The binder in these designs covers a patch of helices, strands and loops on pyridoxamine 5'-phosphate oxidase from a Gammaproteobacteria bacterium. It is a nanobody, and the mutations fall in its three binding loops, CDR1, CDR2 and CDR3. All structures and outcomes are computed; none comes from an experiment.

Target sequence: MTALNQQEKETFLSELHVGVLSVPQDGRGPLTAPIWYCYAPGESLRIMIGRDSRKAGLLEVGTRVSLCAQNEEPPYSYVTAEGPVESVRPGTDEDILELATRYLGEEDGKAYAESMPTGASLTVTIRPETWLAVDYSRR

Starting nanobody: QVQLVESGGGLVQPGGRLRLSCAASGFTRPILRMQWYRQSPGTERELVAAIAIMMGITDYGDSVKGRFTISRDNAKTTVYLEMNSLKPEDTATYYCSALAGRTQYWGRGTQVTVSS

Structure prediction before any mutation:
Amino acid sequence: MTALNQQEKETFLSELHVGVLSVPQDGRGPLTAPIWYCYAPGESLRIMIGRDSRKAGLLEVGTRVSLCAQNEEPPYSYVTAEGPVESVRPGTDEDILELATRYLGEEDGKAYAESMPTGASLTVTIRPETWLAVDYSRR
Amino acid sequence: QVQLVESGGGLVQPGGRLRLSCAASGFTRPILRMQWYRQSPGTERELVAAIAIMMGITDYGDSVKGRFTISRDNAKTTVYLEMNSLKPEDTATYYCSALAGRTQYWGRGTQVTVSS
Repeated sequence: MTALNQQEKETFLSELHVGVLSVPQDGRGPLTAPIWYCYAPGESLRIMIGRDSRKAGLLEVGTRVSLCAQNEEPPYSYVTAEGPVESVRPGTDEDILELATRYLGEEDGKAYAESMPTGASLTVTIRPETWLAVDYSRR
Repeated sequence: QVQLVESGGGLVQPGGRLRLSCAASGFTRPILRMQWYRQSPGTERELVAAIAIMMGITDYGDSVKGRFTISRDNAKTTVYLEMNSLKPEDTATYYCSALAGRTQYWGRGTQVTVSS
């Protein structure tokens, strides 16, 4: 029975998944929501959020968050990466276009990105430090 | 058959609250963005609020920012507009709209009237 190694965890997270972000809240369960993300092995996670969103009010540099990616069909696997918010910056049109085309394809992604208001988003990077992975197909 | 059905409109006193709902059905393409617009007689429709699906990016008209909140249920088939601190100037027909693929769809509207 072999656990996922670090390269396998990073490769899984880099594949196309809708992630689930979990953000701590004082005195409440974490704020948990599905989210689009970008990730390449060895790099930081990158997400986008609305400037006026509840997530924006909770995320500042140093806030520790978790992002879980999973496959949706048996045999199941998941990978969670946990770490601090590394940066929060104004979102750019290029950031939106990259995420939209990744999840929607070139044509629909471009239409989606073009529909977005200027200046309404933040780009957040998260440094993965702690990893949890389960692959139920390995026994 | 694509449908957007608004509900929750009505008569409310100034300073009051109201919650609009928009139920989406019959879409064969993913809904990418949902919006609320409003229109008073003799005026152009104006954006009230919008939410980008998955990114969760919201946008609000200047006159409603801080008072209105757009949200979506977890099933992603219903979107809401929570309207707080309502003013007579908010009186209008409120329309739900959705971007699916590259096509914009519209509901029939629901009336909101704010008066004493």

Numbering is sequential along each chain, with no antibody scheme. Each design is built on and compared with the best so far, called the template. The first template is the starting nanobody, which has no reliable predicted placement on the target.

## Design 1

Do the binder mutations Arg33 to Val, Gly56 to Pro, Ile57 to Arg and Leu99 to Arg give better affinity than the template has?

Result: No, predicted affinity is poorer. The mutations span all three loops, and neither version docks reliably, so contacts cannot explain the decline.

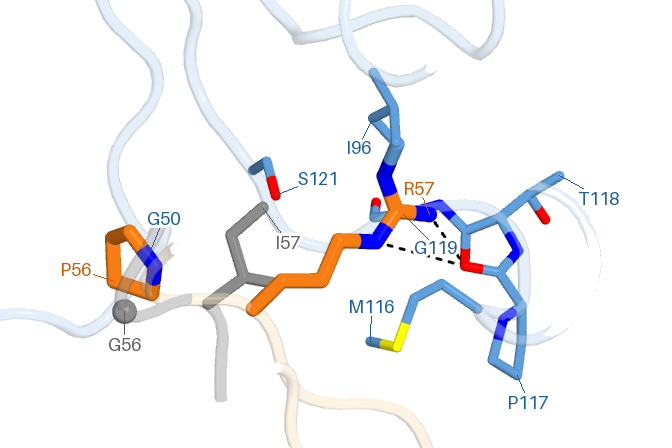
Binder Ile57 to Arg and Gly56 to Pro near target Gly50, Met116 and Pro117, with old side chains gray, new ones orange and target residues blue. In every panel, a dashed line is a polar contact in that particular model; only those that persist from model to model count as bonds in the text.

## Design 2

Do Met54 to Val and Ile57 to Tyr, both in CDR2, make the binder stick better?

Result: No, modelled binding is worse. One side chain shortens and the other becomes aromatic, but the placement stays uncertain and neither can be singled out.

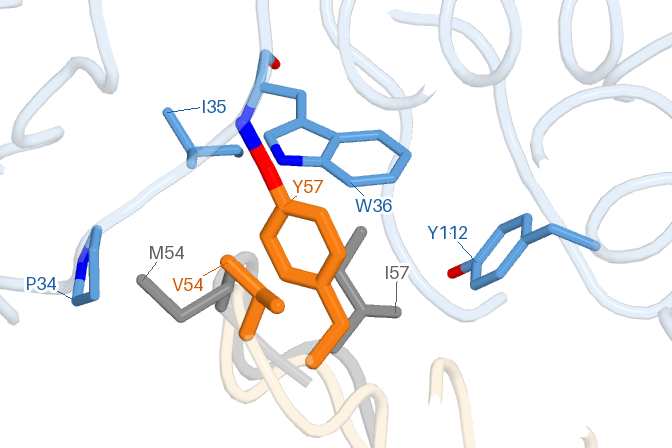
Binder Ile57 to Tyr and Met54 to Val near target Pro34, Ile35, Trp36 and Tyr112, with the old binder laid onto the new pose.

## Design 3

Does Ala52 to Val in the binder's CDR2 compromise binding?

Result: Yes, predicted binding suffers. Valine adds branched bulk, though there is no dependable structure to show whether crowding is the cause.

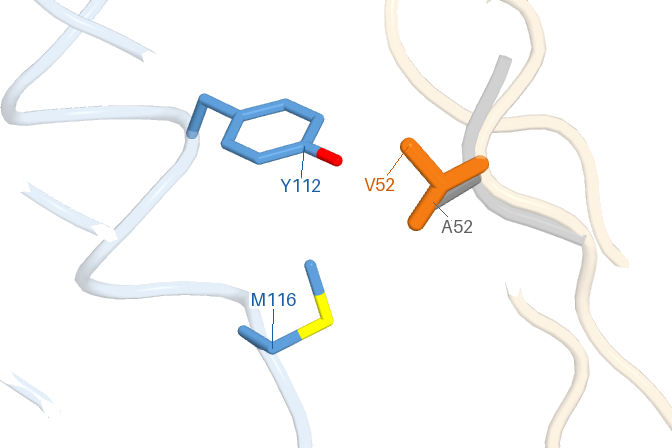
Binder Ala52 to Val beside target Tyr112 and Met116.

## Design 4

Do Arg29 to Pro, Leu32 to Tyr, Gly56 to Ile and Asp59 to Ser raise the binder's affinity?

Result: No, computed affinity falls. These CDR1 and CDR2 mutations remove two charges and restrict the backbone, and the binder still finds no clear site.

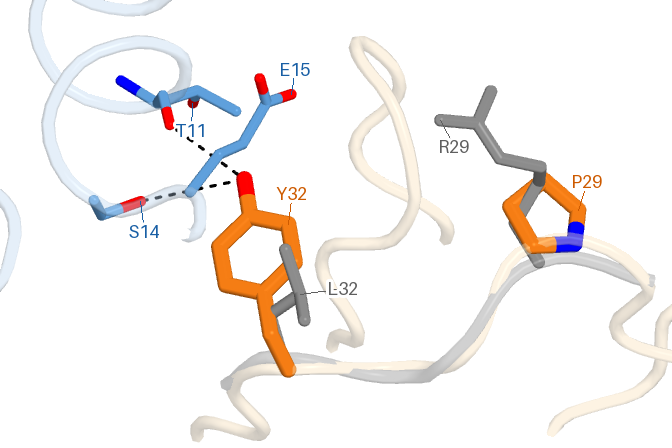
Binder Leu32 to Tyr and Arg29 to Pro near target Thr11, Ser14 and Glu15, with the old binder laid onto the new pose.

## Design 5

Does the binder hold on better with Leu32 to Glu, Ala52 to Ser, Asp59 to Phe and Leu99 to Gln?

Result: No, it is predicted to bind worse. Three nonpolar side chains turn polar, but no trustworthy contacts link that to the outcome.

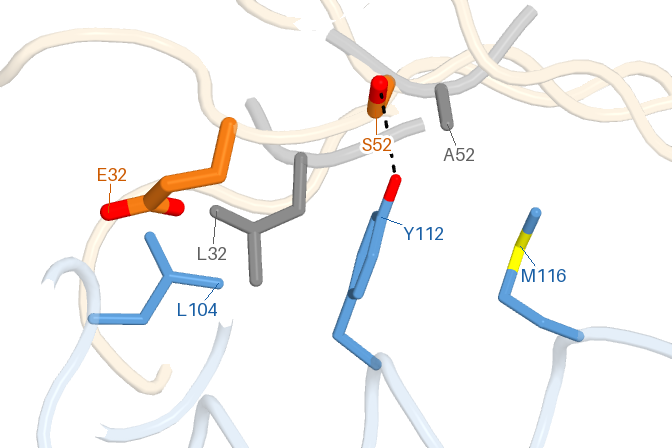
Binder Leu32 to Glu and Ala52 to Ser near target Leu104, Tyr112 and Met116.

## Design 6

Does Met55 to Leu in the binder's CDR2 harm binding?

Result: Yes, modelled binding weakens. A flexible hydrophobic side chain becomes a branched one, and docking remains unresolved. The starting nanobody is still the template.

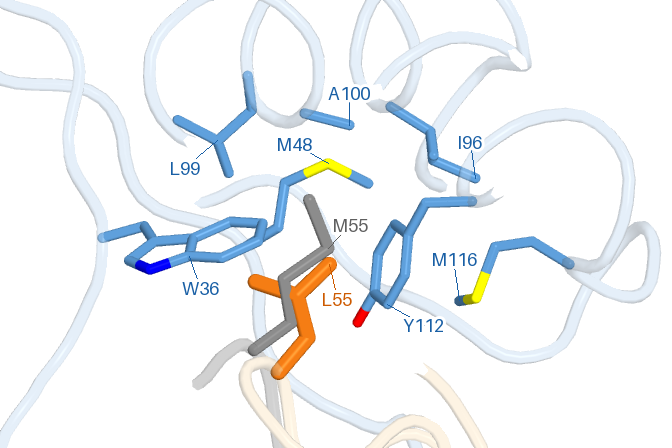
Binder Met55 to Leu among target Trp36, Met48, Ile96, Leu99 and Tyr112.

## Design 7

Do Arg33 to Lys in CDR1 and Met55 to Phe in CDR2 give the binder better affinity?

Result: Yes, predicted affinity improves, and the binder now adopts a well-defined position. Its Lys33 rests against target Tyr112. Its Phe55 sits among target Trp36, Met48, Ile96, Leu99 and Tyr112, and forms a backbone-to-backbone hydrogen bond with target Gly50.

Since leucine does not help at position 55, this hydrophobic pocket may prefer a large, flat ring, although Lys33 could share the credit. Both mutations enter the template.

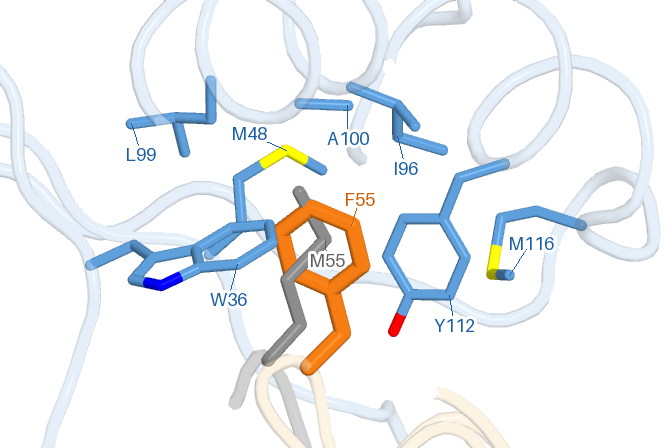
Binder Met55 to Phe among target Trp36, Met48, Ile96, Leu99 and Tyr112.

## Design 8

Does Ala100 to Val in CDR3 make the binder stick better?

Result: Yes, computed binding improves. Neither side chain makes lasting contact with the target, so the interface offers no explanation; valine might steady the loop. Val100 joins the template.

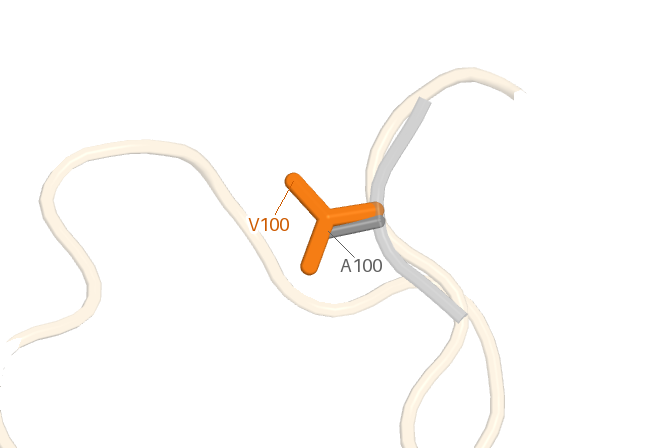
Binder Ala100 to Val, with no target residue close enough to be drawn.

## Design 9

Do the binder mutations Leu32 to Met and Gly56 to Tyr compromise binding?

Result: Yes, predicted binding is far weaker. In CDR1, Leu32 lies against target Leu104 and Tyr112, and its backbone hydrogen-bonds to Tyr112. Met32 keeps the packing and reaches target Asp108, but lacks that bond. In CDR2, Gly56 only grazes target Gly50 and Ser53, whereas Tyr56 leans on Ser53.

Binder Lys33 also loses a hydrogen bond to target Ser115. The added packing may be a poor trade for the lost bonds. The template stays.

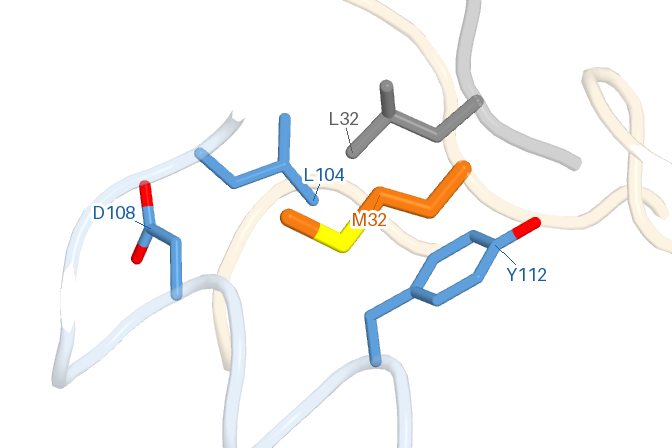
Binder Leu32 to Met beside target Leu104, Asp108 and Tyr112.

## Design 10

Do Gly56 to Tyr and, in CDR3, Gln104 to Asp give the binder higher affinity?

Result: No, predicted affinity is about equal. Where glycine makes little contact, Tyr56 now packs against target Lys55 and hydrogen-bonds to the backbones of target Pro34 and Gly50. Binder position 104 has no steady contact before or after.

Elsewhere, binder Arg29 gains a salt bridge to target Asp108, while binder Ala52 and the Ile53 backbone engage target Tyr112. Binder Lys33 and Ile57 lose their links to target Ser115 and Ser121, respectively. Gains and losses seem to cancel, and the template is unchanged.

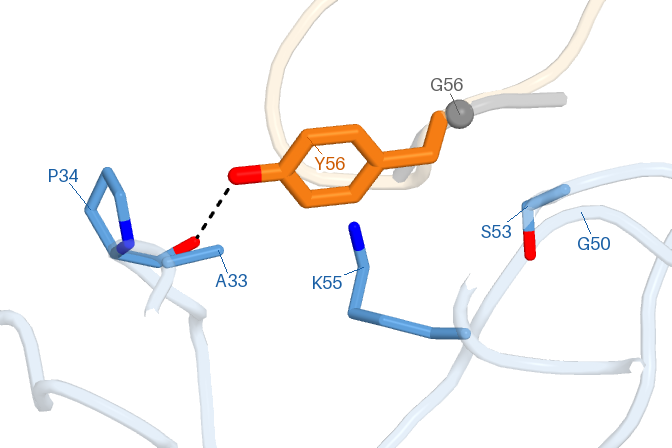
Binder Gly56 to Tyr near target Ala33, Pro34, Gly50, Ser53 and Lys55.

## Design 11

Does Gly56 to Tyr alone make the binder stick better?

Result: No, modelled binding is worse. Tyr56 rests on target Ser53 without the hydrogen bonds of Design 10, and binder Ile57 picks up target Gly50.

The comparison suggests that binder Asp104 indirectly helps the tyrosine settle. It also implies that Met32 deepens the loss in Design 9. The template stays.

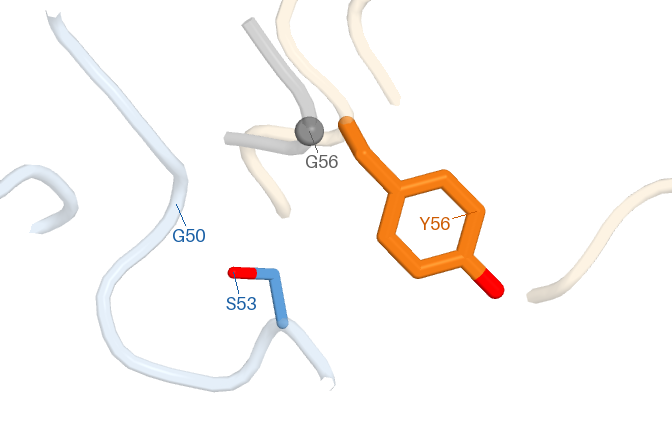
Binder Gly56 to Tyr beside target Gly50 and Ser53.

## Design 12

Do Leu32 to Met, Gly56 to Tyr, Thr58 to Tyr and Gln104 to Asp together impair the binder?

Result: They do not; predicted binding strengthens. Met32 lacks leucine's backbone bond but adds target Trp36 to its packing on Leu104 and Tyr112. Tyr56 sits as in Design 10, and Asp104 again makes no steady contact. In CDR2, Thr58 only brushes target Asp52, Pro117 and Ala120, whereas Tyr58 packs against target Ser53.

The other gains and losses of Design 10 recur, and binder Arg102 stops packing against target Asp108. The advantage over that design comes from Met32, Tyr58 or both. Given Design 9, methionine's value appears to depend on the accompanying mutations. All four are carried forward.

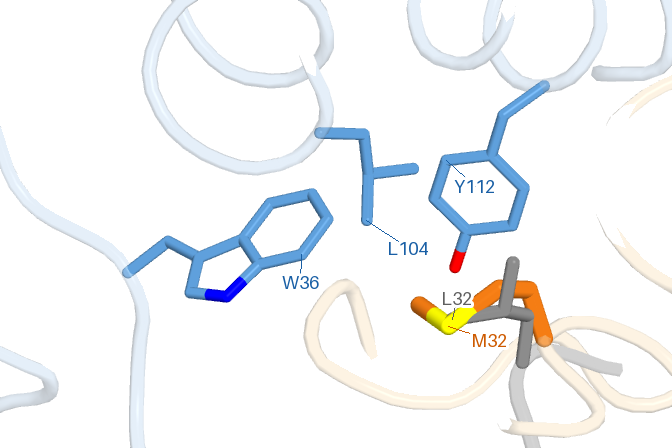
Binder Leu32 to Met beside target Trp36, Leu104 and Tyr112.

## Design 13

Do Pro30 to Gln in CDR1 and Asp59 to Trp in CDR2 improve the binder's affinity?

Result: Yes, computed affinity is better. Position 30 has no steady contact either way. Asp59 and Trp59 both touch target Pro117, but an aromatic face plausibly suits the proline ring better than a charge does.

Binder Arg102 gains a salt bridge to target Asp108, and binder Ile57 shifts from target Pro117 to Ala120. Binder Phe55 loses touch with target Ala100, and Tyr56 gives up its backbone bond to target Gly50. Neither mutation is tested alone, and both enter the template.

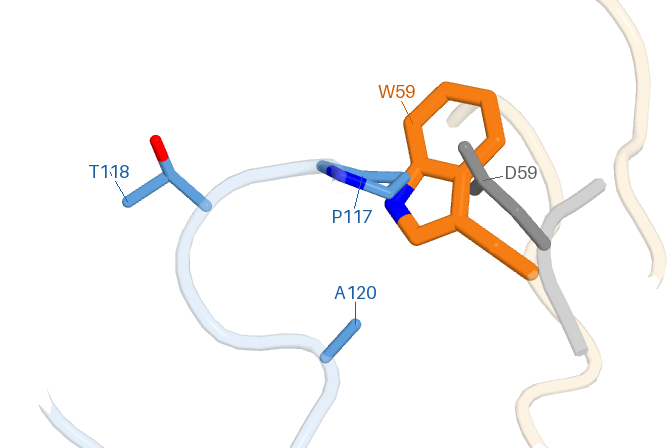
Binder Asp59 to Trp near target Pro117, Thr118 and Ala120.

## Design 14

Does Met54 to Gln in CDR2 help the binder stick?

Result: No, predicted binding is far worse. Met54 packs against target Pro34, Ile35 and Trp36; with glutamine, the binder no longer docks reliably. The side chains are similar in length, so the likely problem is a polar amide on a nonpolar surface. Met54 stays.

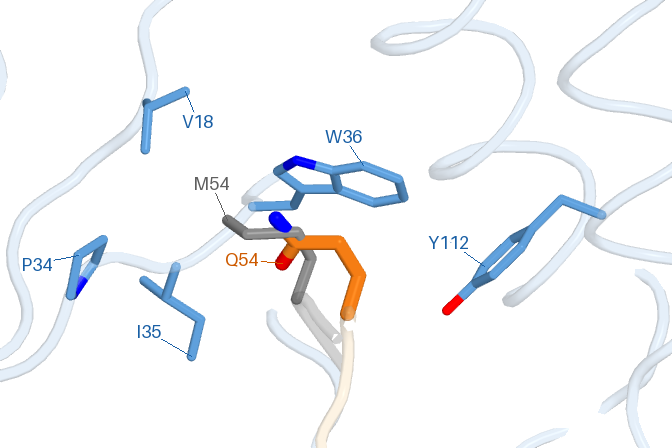
Binder Met54 to Gln near target Val18, Pro34, Ile35, Trp36 and Tyr112.

## Design 15

Do Ile57 to Asn in CDR2 and Leu99 to Ile in CDR3 compromise the binder's grip?

Result: Yes, modelled binding drops sharply, and the placement becomes uncertain. In the template, binder Ile57 touches target Ala120 and binder Leu99 touches target Tyr112. Added polarity at 57 or altered branching at 99 could each spoil the packing. Neither mutation is kept.

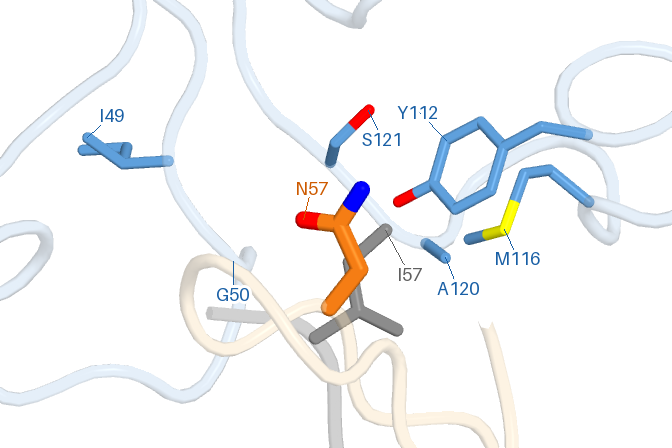
Binder Ile57 to Asn near target Ile49, Gly50, Met116 and Ala120.

## What the target wants

The best nanobody is Design 13, predicted to bind far better than the start, with a confidently modelled interface.

Final sequence: QVQLVESGGGLVQPGGRLRLSCAASGFTRQIMKMQWYRQSPGTERELVAAIAIMFYIYWYGDSVKGRFTISRDNAKTTVYLEMNSLKPEDTATYYCSALVGRTDYWGRGTQVTVSS

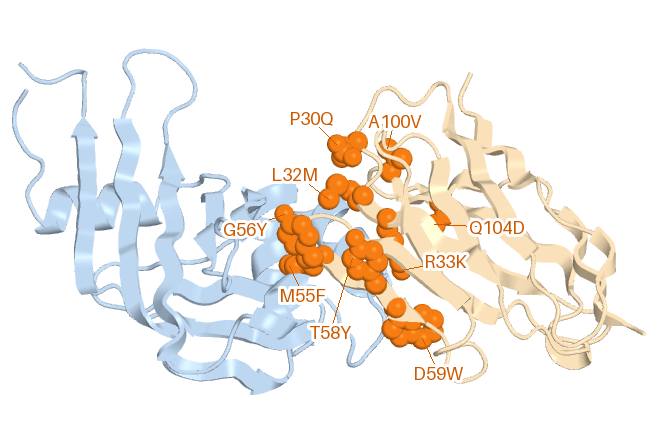
The final complex, with the target pale blue, the binder pale orange and side chains that differ from the start as orange spheres.

The predictions favor a hydrophobic core supplied mainly by the binder's CDR2: an aromatic Phe55 in the pocket lined by target Trp36, Met48, Ile96, Leu99 and Tyr112, and a nonpolar Met54 along target Pro34 to Trp36. Target Tyr112 is a hub, also receiving packing from binder Met32, Ala52 and Leu99 and hydrogen bonds from the backbones of binder Met32 and Ile53.

Around this core, the favored design sets nonpolar Ile57 and Trp59 against target Ala120 and Pro117. Positive side chains meet the acidic edge, with binder Arg29 bridging to target Asp108 and Arg102 to Glu107 and Asp108, while binder Lys33 bonds to the backbone of target Ser115. Binder Val100 and Asp104 seem to help indirectly.

The predictions argue against a polar amide at binder position 54, Asn57 paired with Ile99, and Tyr56 without Asp104, especially alongside Met32. Val52 and Leu55 are also disfavored, though both are tried only in the starting nanobody.